# Mutating a nanobody against a transcription activator's effector binding domain

The surface this nanobody covered was one face of a helix, with greasy side chains flanked by charged ones, plus a neighbouring loop and short strand. It belongs to a Methanomicrobia protein annotated as a bacterial transcription activator, effector binding domain.

Target sequence: MSSREGVWHTRTHKGPYETCESTYLELFASIEKQSLTICGPIREAYPNDPRTVPPEEIITEIFVPVK

Starting nanobody: QVQLVESGGGLVQAGGSLRLSCAVSGRTSSIRIDGWFRQAPGKEREFVAGISERSGTTYVADSAKGRFTISRDNAKNSVYLQMDSLKPEDTALYYCAALQLQRLAWSNEIYFKQYWGQGTQVTVSS

Modelled complex:
């Protein structure tokens, strides 16, 4: 890991992709409450395969690099 | 280009109410989160409230809970901040903000942009 990577502020969403906005809102509100600054691209990870589970069981991990 | 136009600020006595409006145009993304921030003289910018487009889920900062309500009118592409029971410590320059997020094809990276209005002044006299 490079020392130039930020600390990751994360939140996990369970449910269809179209419902992720509320999880993003909560994550951004938390970042602002802590007076952190977003310093790079946001990333998503999918611990279960979205093609193999019902939409309500899809897991999306959201990673926001902050400093 | 995303453009944000705020209105509704002004001078009001403590205990009064104001309604801020923010017209948002030019959006191109599928994830849309809008919010209000404020900055009082000599202080850091502070998050006030946010709303998601699709679900209408809202989040209001602790300093404003029970007094401020955020809402949106999708037909007018507008976001509103209803401010009730105003206090002198609510005096600040209020900014509308729009967040756009877009998943890039073939990537787990999310393209993220923040857009800000010019701000509208709210002054609460005691």

Numbering is sequential along each chain, with no antibody scheme applied. The structures were all computed, and each binding verdict came from assessing those models rather than from measurement. A script chose the mutations, always in the nanobody, and made them on the running best.

## 1. I33→Q and N108→Y

I33 in CDR1 rested on the target's Y24, L25 and F28, while N108 in CDR3 hydrogen-bonded to the backbone of target E44. Against the starting design, this mutant likely lost on predicted binding. It had no reliable pose. A polar glutamine may suit that greasy patch poorly, though the bulky tyrosine could also have been responsible.

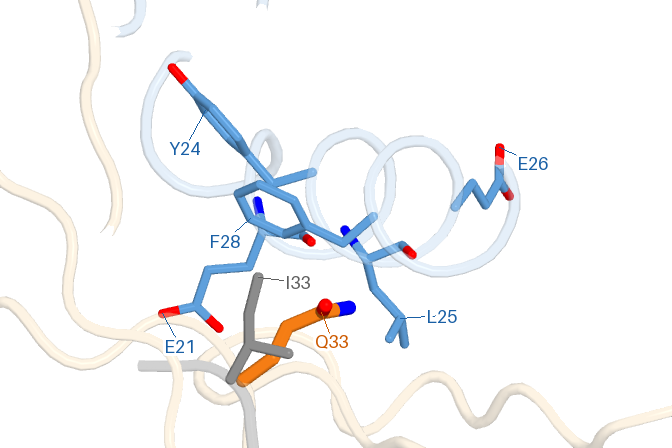
I33→Q laid onto the earlier pose near Y24, L25 and F28, with the old side chain gray, the new one orange and target residues blue. These views use one predicted model apiece and draw its polar contacts as dashes; the text counts only contacts that most of the models share.

## 2. I51→W and S52→K

In CDR2, I51 grazed target L25 and S52 sat against target E21. Predicted binding trailed that of the running best. The model could not place the nanobody with confidence, perhaps because two larger side chains crowded this loop.

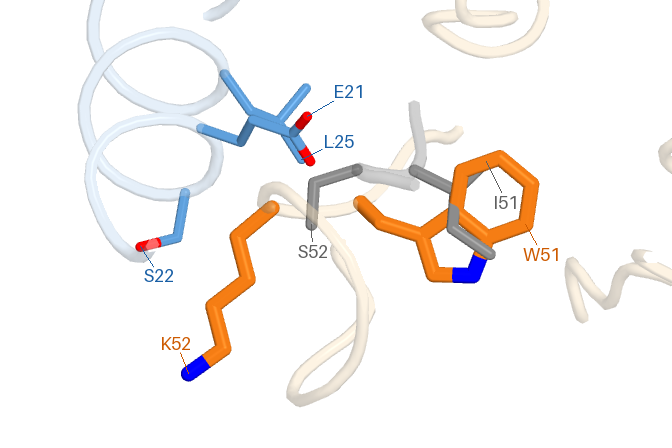
I51→W and S52→K laid onto the earlier pose near E21, S22 and L25.

## 3. I31→D and R103→N

CDR1's I31 leaned on target E21, and CDR3's R103 formed a salt bridge with target E44. The computed verdict was a probable impairment. No dependable pose emerged. Aspartate would put a negative charge beside E21, a plausible penalty, and asparagine could not keep the salt bridge.

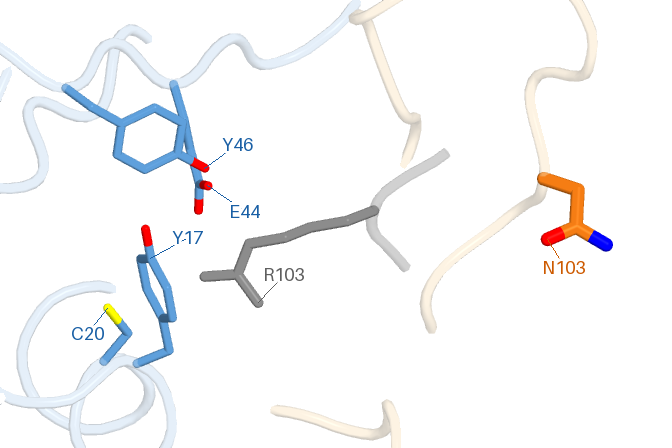
R103→N laid onto the earlier pose near Y17, E44 and Y46.

## 4. R32→K and E53→L

R32 in CDR1 and E53 in CDR2 each made a backbone hydrogen bond to target E21, with E53 bringing a like charge close. Against the running best, the pair likely tied on predicted binding.

K32 rested on E21 and L53 only brushed it. Backbone bonds from binder positions 32, 53 and 54 vanished, while S52 gained a hydrogen bond to E21. Those losses may have cancelled any relief from repulsion.

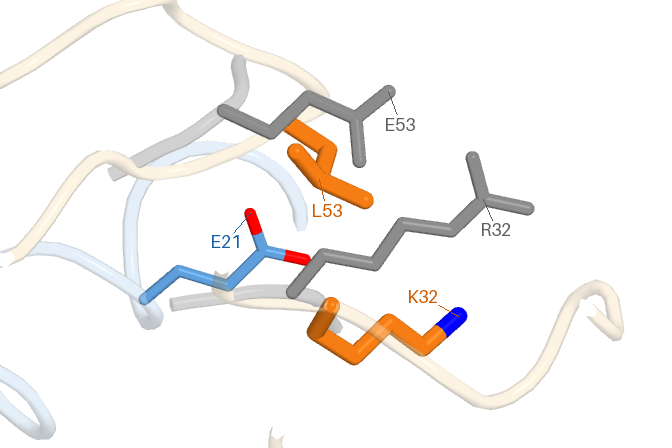
R32→K and E53→L beside target E21.

## 5. E53→W and I110→V

E53 still sat close to target E21. In CDR3, I110 lay against target I42 and E44, pairing backbones with I42. Predicted binding surpassed that of the running best, and both mutations were kept.

W53 retained the backbone bond to E21, and V110 preserved isoleucine's contacts. Binder R103 picked up target Y17, while framework R45 lost its salt bridge to target E32. Removing the repulsion while keeping the bond may explain the gain, though neither mutation was tested alone.

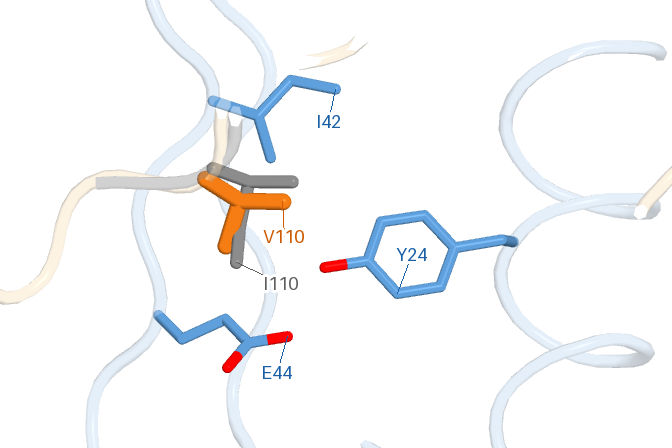
I110→V with target Y24, I42 and E44.

## 6. G50→H and L101→G

G50 in CDR2 skimmed target L25, and L101 in CDR3 packed against target Y24 and F28. The modelled effect on binding was a probable impairment. The pose became uncertain. Histidine may not have fitted where glycine did, or glycine may have left CDR3 too flexible.

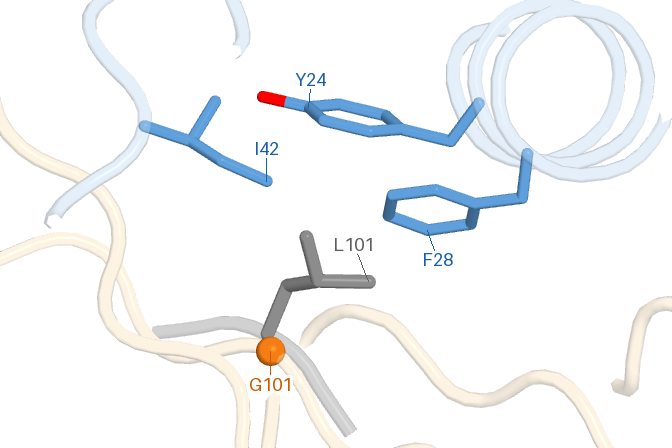
L101→G with target Y24, F28 and I42.

## 7. S55→T and T58→V

Both CDR2 residues were peripheral, S55 brushing target E21 and S22, and T58 brushing L25. Against the running best, the mutant likely drew level on predicted binding. T55 reached target T19 and V58 stayed marginal, apparently too little change to matter.

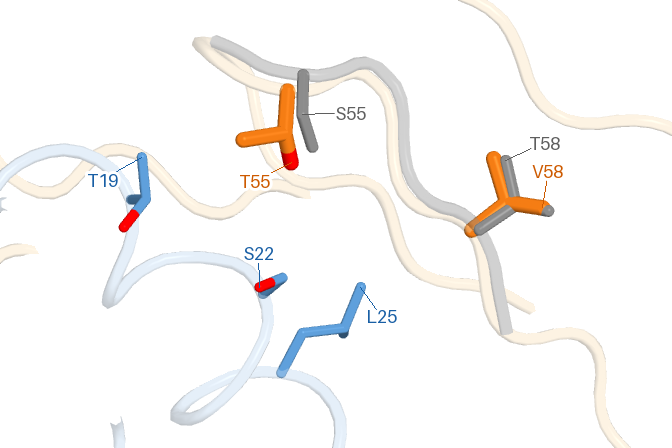
S55→T and T58→V near target T19, S22 and L25.

## 8. R32→N and S52→A

R32 bonded to target E21 through the backbone, and S52 rested on the same glutamate. Predicted binding exceeded that of the running best, so this mutant took over. N32 and A52 made the same contacts as their predecessors, leaving the gain unexplained. A positive charge at binder position 32 seemed unnecessary.

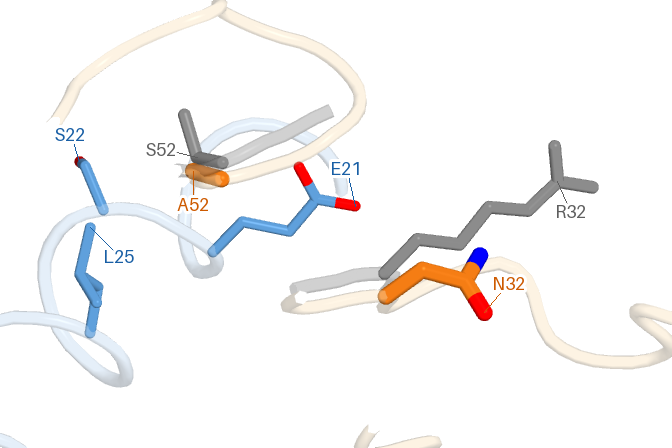
R32→N and S52→A near target E21, S22 and L25.

## 9. I33→M and L99→V

I33 covered target Y24, L25 and F28, and CDR3's L99 also pressed on F28. The prediction for this pair was a probable setback. M33 kept all three partners, but V99 hardly reached F28. The shorter side chain may have left that ring poorly covered, although methionine's flexibility could also have cost something.

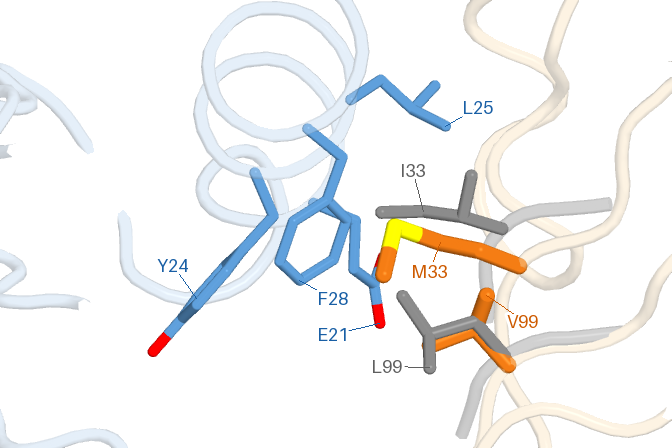
I33→M and L99→V near target Y24, L25 and F28.

## 10. I51→L and S55→N

In CDR2, I51 had only a glancing contact with target L25, as did S55 with E21 and S22. Against the running best, these mutations likely tied on modelled binding. The replacements stayed equally marginal, which presumably explains the tolerance.

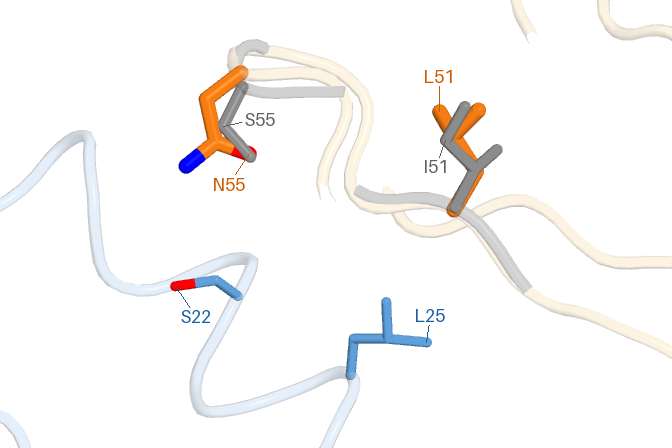
I51→L and S55→N near target S22 and L25.

## 11. S55→V and Q114→R

S55 remained at the fringe of target E21 and S22, and CDR3's Q114 had no lasting target contact. Predicted binding surpassed that of the running best, and both mutations were carried forward.

V55 packed against target T19 and made a backbone bond to E21, while R114 formed a salt bridge with target E32. Threonine had reached T19 without a gain, so the new polar contacts may have mattered more.

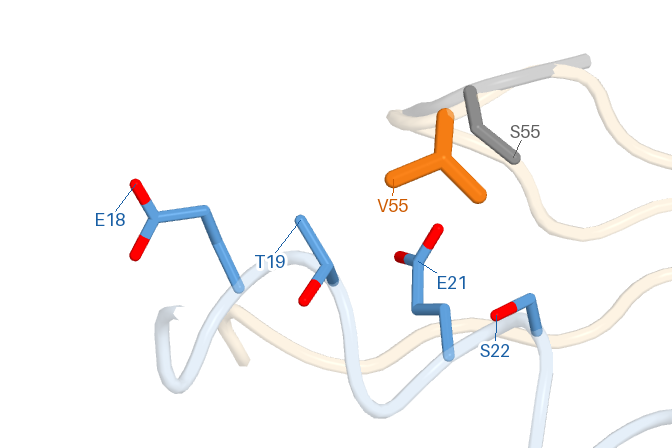
S55→V near target T19, E21 and S22.

## 12. V55→K and N108→E

V55 held target T19 and E21, and N108 paired backbones with target E44. The computed verdict was a probable impairment, and a large one.

K55 nearly let go of both partners. E108 kept the backbone bond but placed an acid near E44. Binder R103 stopped packing on E44, and E109 lost a salt bridge to target R43. Repulsion and a looser CDR2 plausibly outweighed new contacts from binder I31 and R54 to target E18.

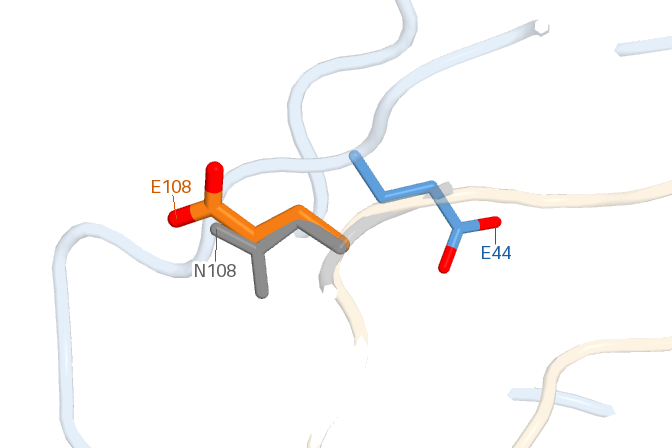
N108→E beside target E44.

## 13. I33→K and L101→S

Binder I33 and L101 shared target Y24 and F28, with I33 also on L25. Against the running best, the mutant likely lost heavily on predicted binding. No trustworthy pose was found. Burying lysine's charge against hydrophobic residues would be costly, and serine offered little to cover them.

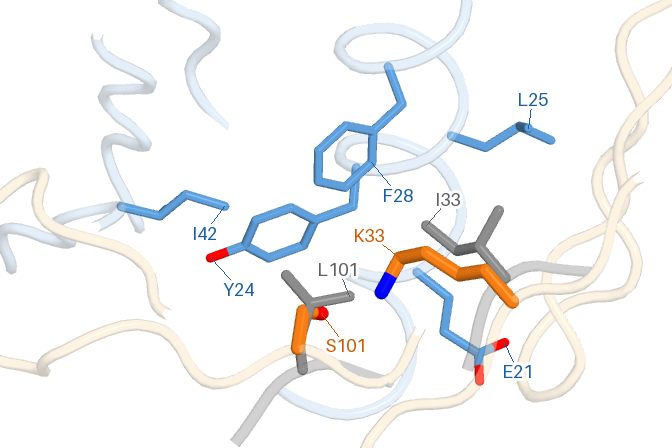
I33→K and L101→S laid onto the earlier pose near Y24, L25 and F28.

## 14. L101→P and R103→S

In CDR3, L101 lay on target Y24 and F28, while R103 touched Y17 and formed a salt bridge with E44. Predicted binding resembled that of the running best.

Neither replacement held a steady contact, and binder F37, F47 and F112 each lost a partner. New packing by binder I31 on target E18 and C20, and R54 on E18, may have compensated. Neither L101 nor R103 appeared indispensable.

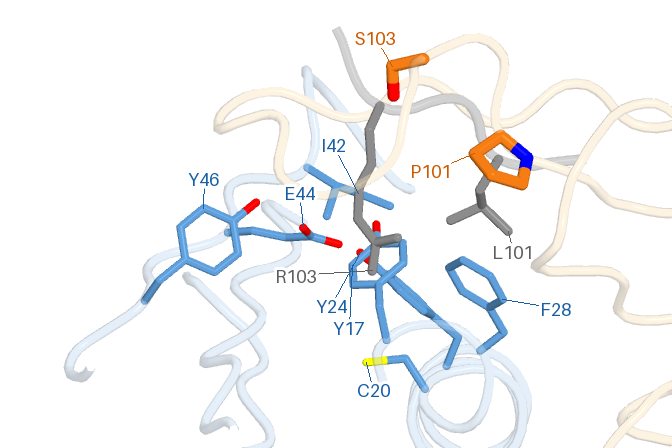
L101→P and R103→S near target Y17, Y24, F28 and E44.

## 15. R54→K and T57→S

In CDR2, R54 made a backbone bond to target E21, and T57 rested on S22. The modelled result was a probable wash. K54 kept the bond and packed against E21, as binder I33 now did too, while S57 merely skimmed S22 and L25. Small gains and losses seemingly balanced.

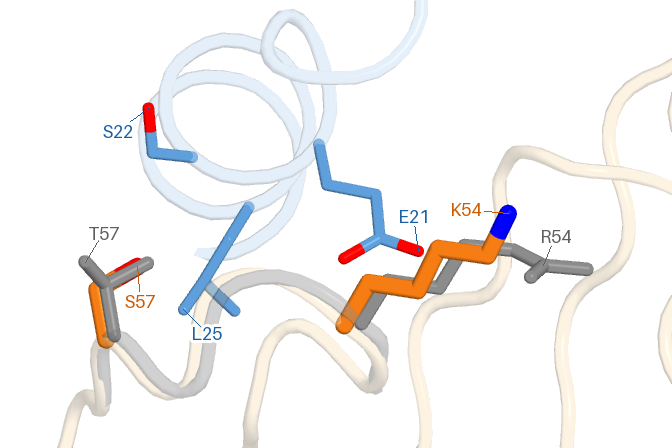
R54→K and T57→S near target E21, S22 and L25.

## 16. R54→S and E109→L

R54 had its backbone bond to target E21. CDR3's E109 touched target P41 and R43, forming a salt bridge with the latter. Against the running best, this pair likely tied on predicted binding. S54 kept the backbone bond and added another hydrogen bond to E21, perhaps offsetting L109, which retained only packing on R43.

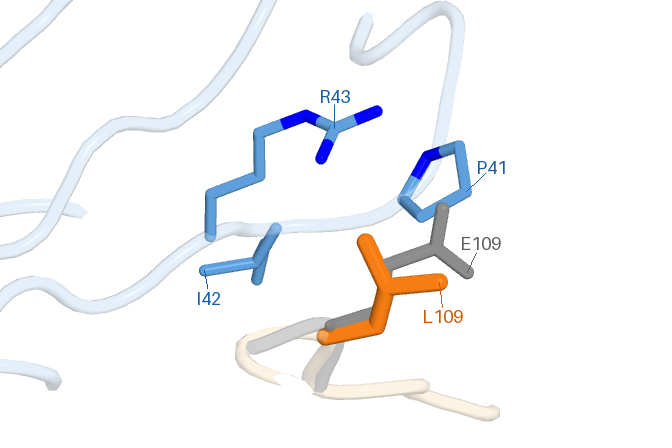
E109→L near target P41, I42 and R43.

## 17. I33→V and N108→G

I33 sat on target Y24, L25 and F28, and N108 bonded to target E44, backbone to backbone. Predicted binding surpassed that of the running best, and both mutations stayed.

The smaller residues preserved those contacts. Binder W106 gained target Y46 and P50, and I31 gained E18, although the salt bridges from binder R103 and E109 disappeared. Glycine may have let CDR3 settle differently, but valine's share cannot be separated.

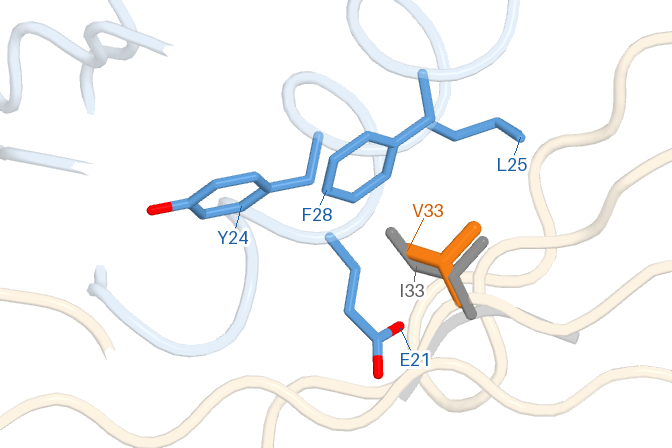
I33→V near target Y24, L25 and F28.

## 18. S30→T, L99→F and R103→K

S30 in CDR1 grazed target E18 and E21. In CDR3, L99 touched target F28 and R103 touched Y17. The computed verdict was a probable improvement, and all three were kept.

T30 packed against Y17 and E18, F99 against F28, and K103 against Y17. Binder F112 gained F28, and V110 gained R43. Fuller coverage of the target's aromatic rings may have outweighed the loss of V33's contact with Y24, V110's backbone bond and R114's salt bridge.

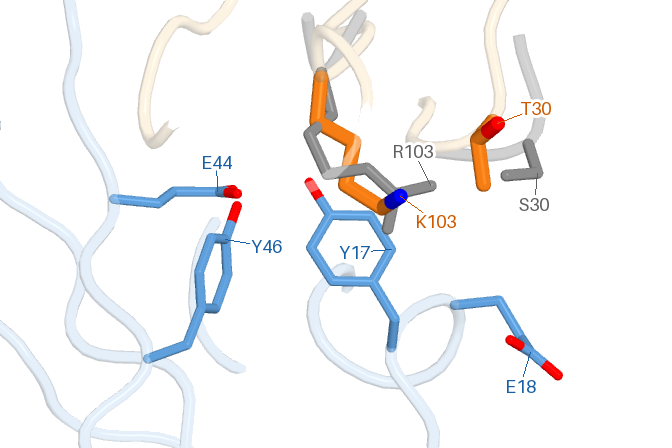
S30→T and R103→K near target Y17, E18 and E44.

## What the predictions favor

Mutant 18 was the best overall, combining the mutations of mutants 5, 8, 11, 17 and 18. It had a confident modelled interface and far better predicted binding than the start.

Final nanobody: QVQLVESGGGLVQAGGSLRLSCAVSGRTSTINVDGWFRQAPGKEREFVAGIAWRVGTTYVADSAKGRFTISRDNAKNSVYLQMDSLKPEDTALYYCAAFQLQKLAWSGEVYFKRYWGQGTQVTVSS

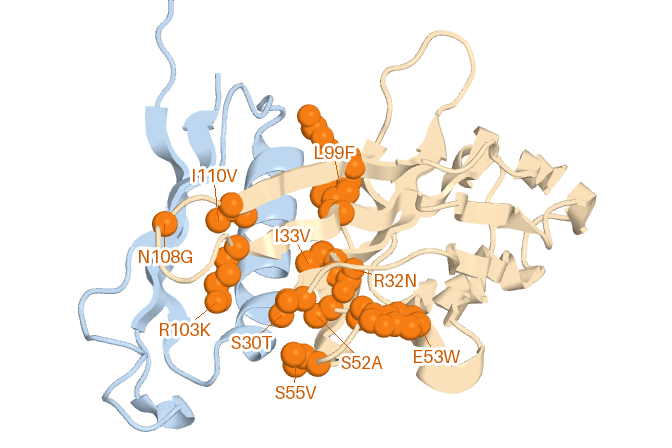
The whole final complex, with the target pale blue, the binder pale orange and side chains that differ from the start as orange spheres.

Because mutations came in groups, preferences at single positions remain inferences. The predictions favored hydrophobic cover for target Y24, L25 and F28: valine or isoleucine at binder position 33 and a large nonpolar residue at 99, supported by Y59, F112 and, less strictly, L101. Binder T30, I31, K103 and W106 extended the packing to target Y17.

Target E21 was held largely by backbone hydrogen bonds from binder positions 32, 53, 54 and 55. The favored design had neutral residues at 32, 53 and 55 and a small one at 52, while 54 tolerated variety. Along the target's I42 to E44, it used glycine at binder position 108 and a compact hydrophobe at 110. Framework F37 and F47 packed on the helix, with R45 and D62 pairing with target E32 and K33.

The predictions argued against polar or charged residues at binder position 33, bulk at 50 to 52, acids near target E21 or E44, and trading away packing for a lysine at 55. Individual salt bridges seemed expendable when packing improved.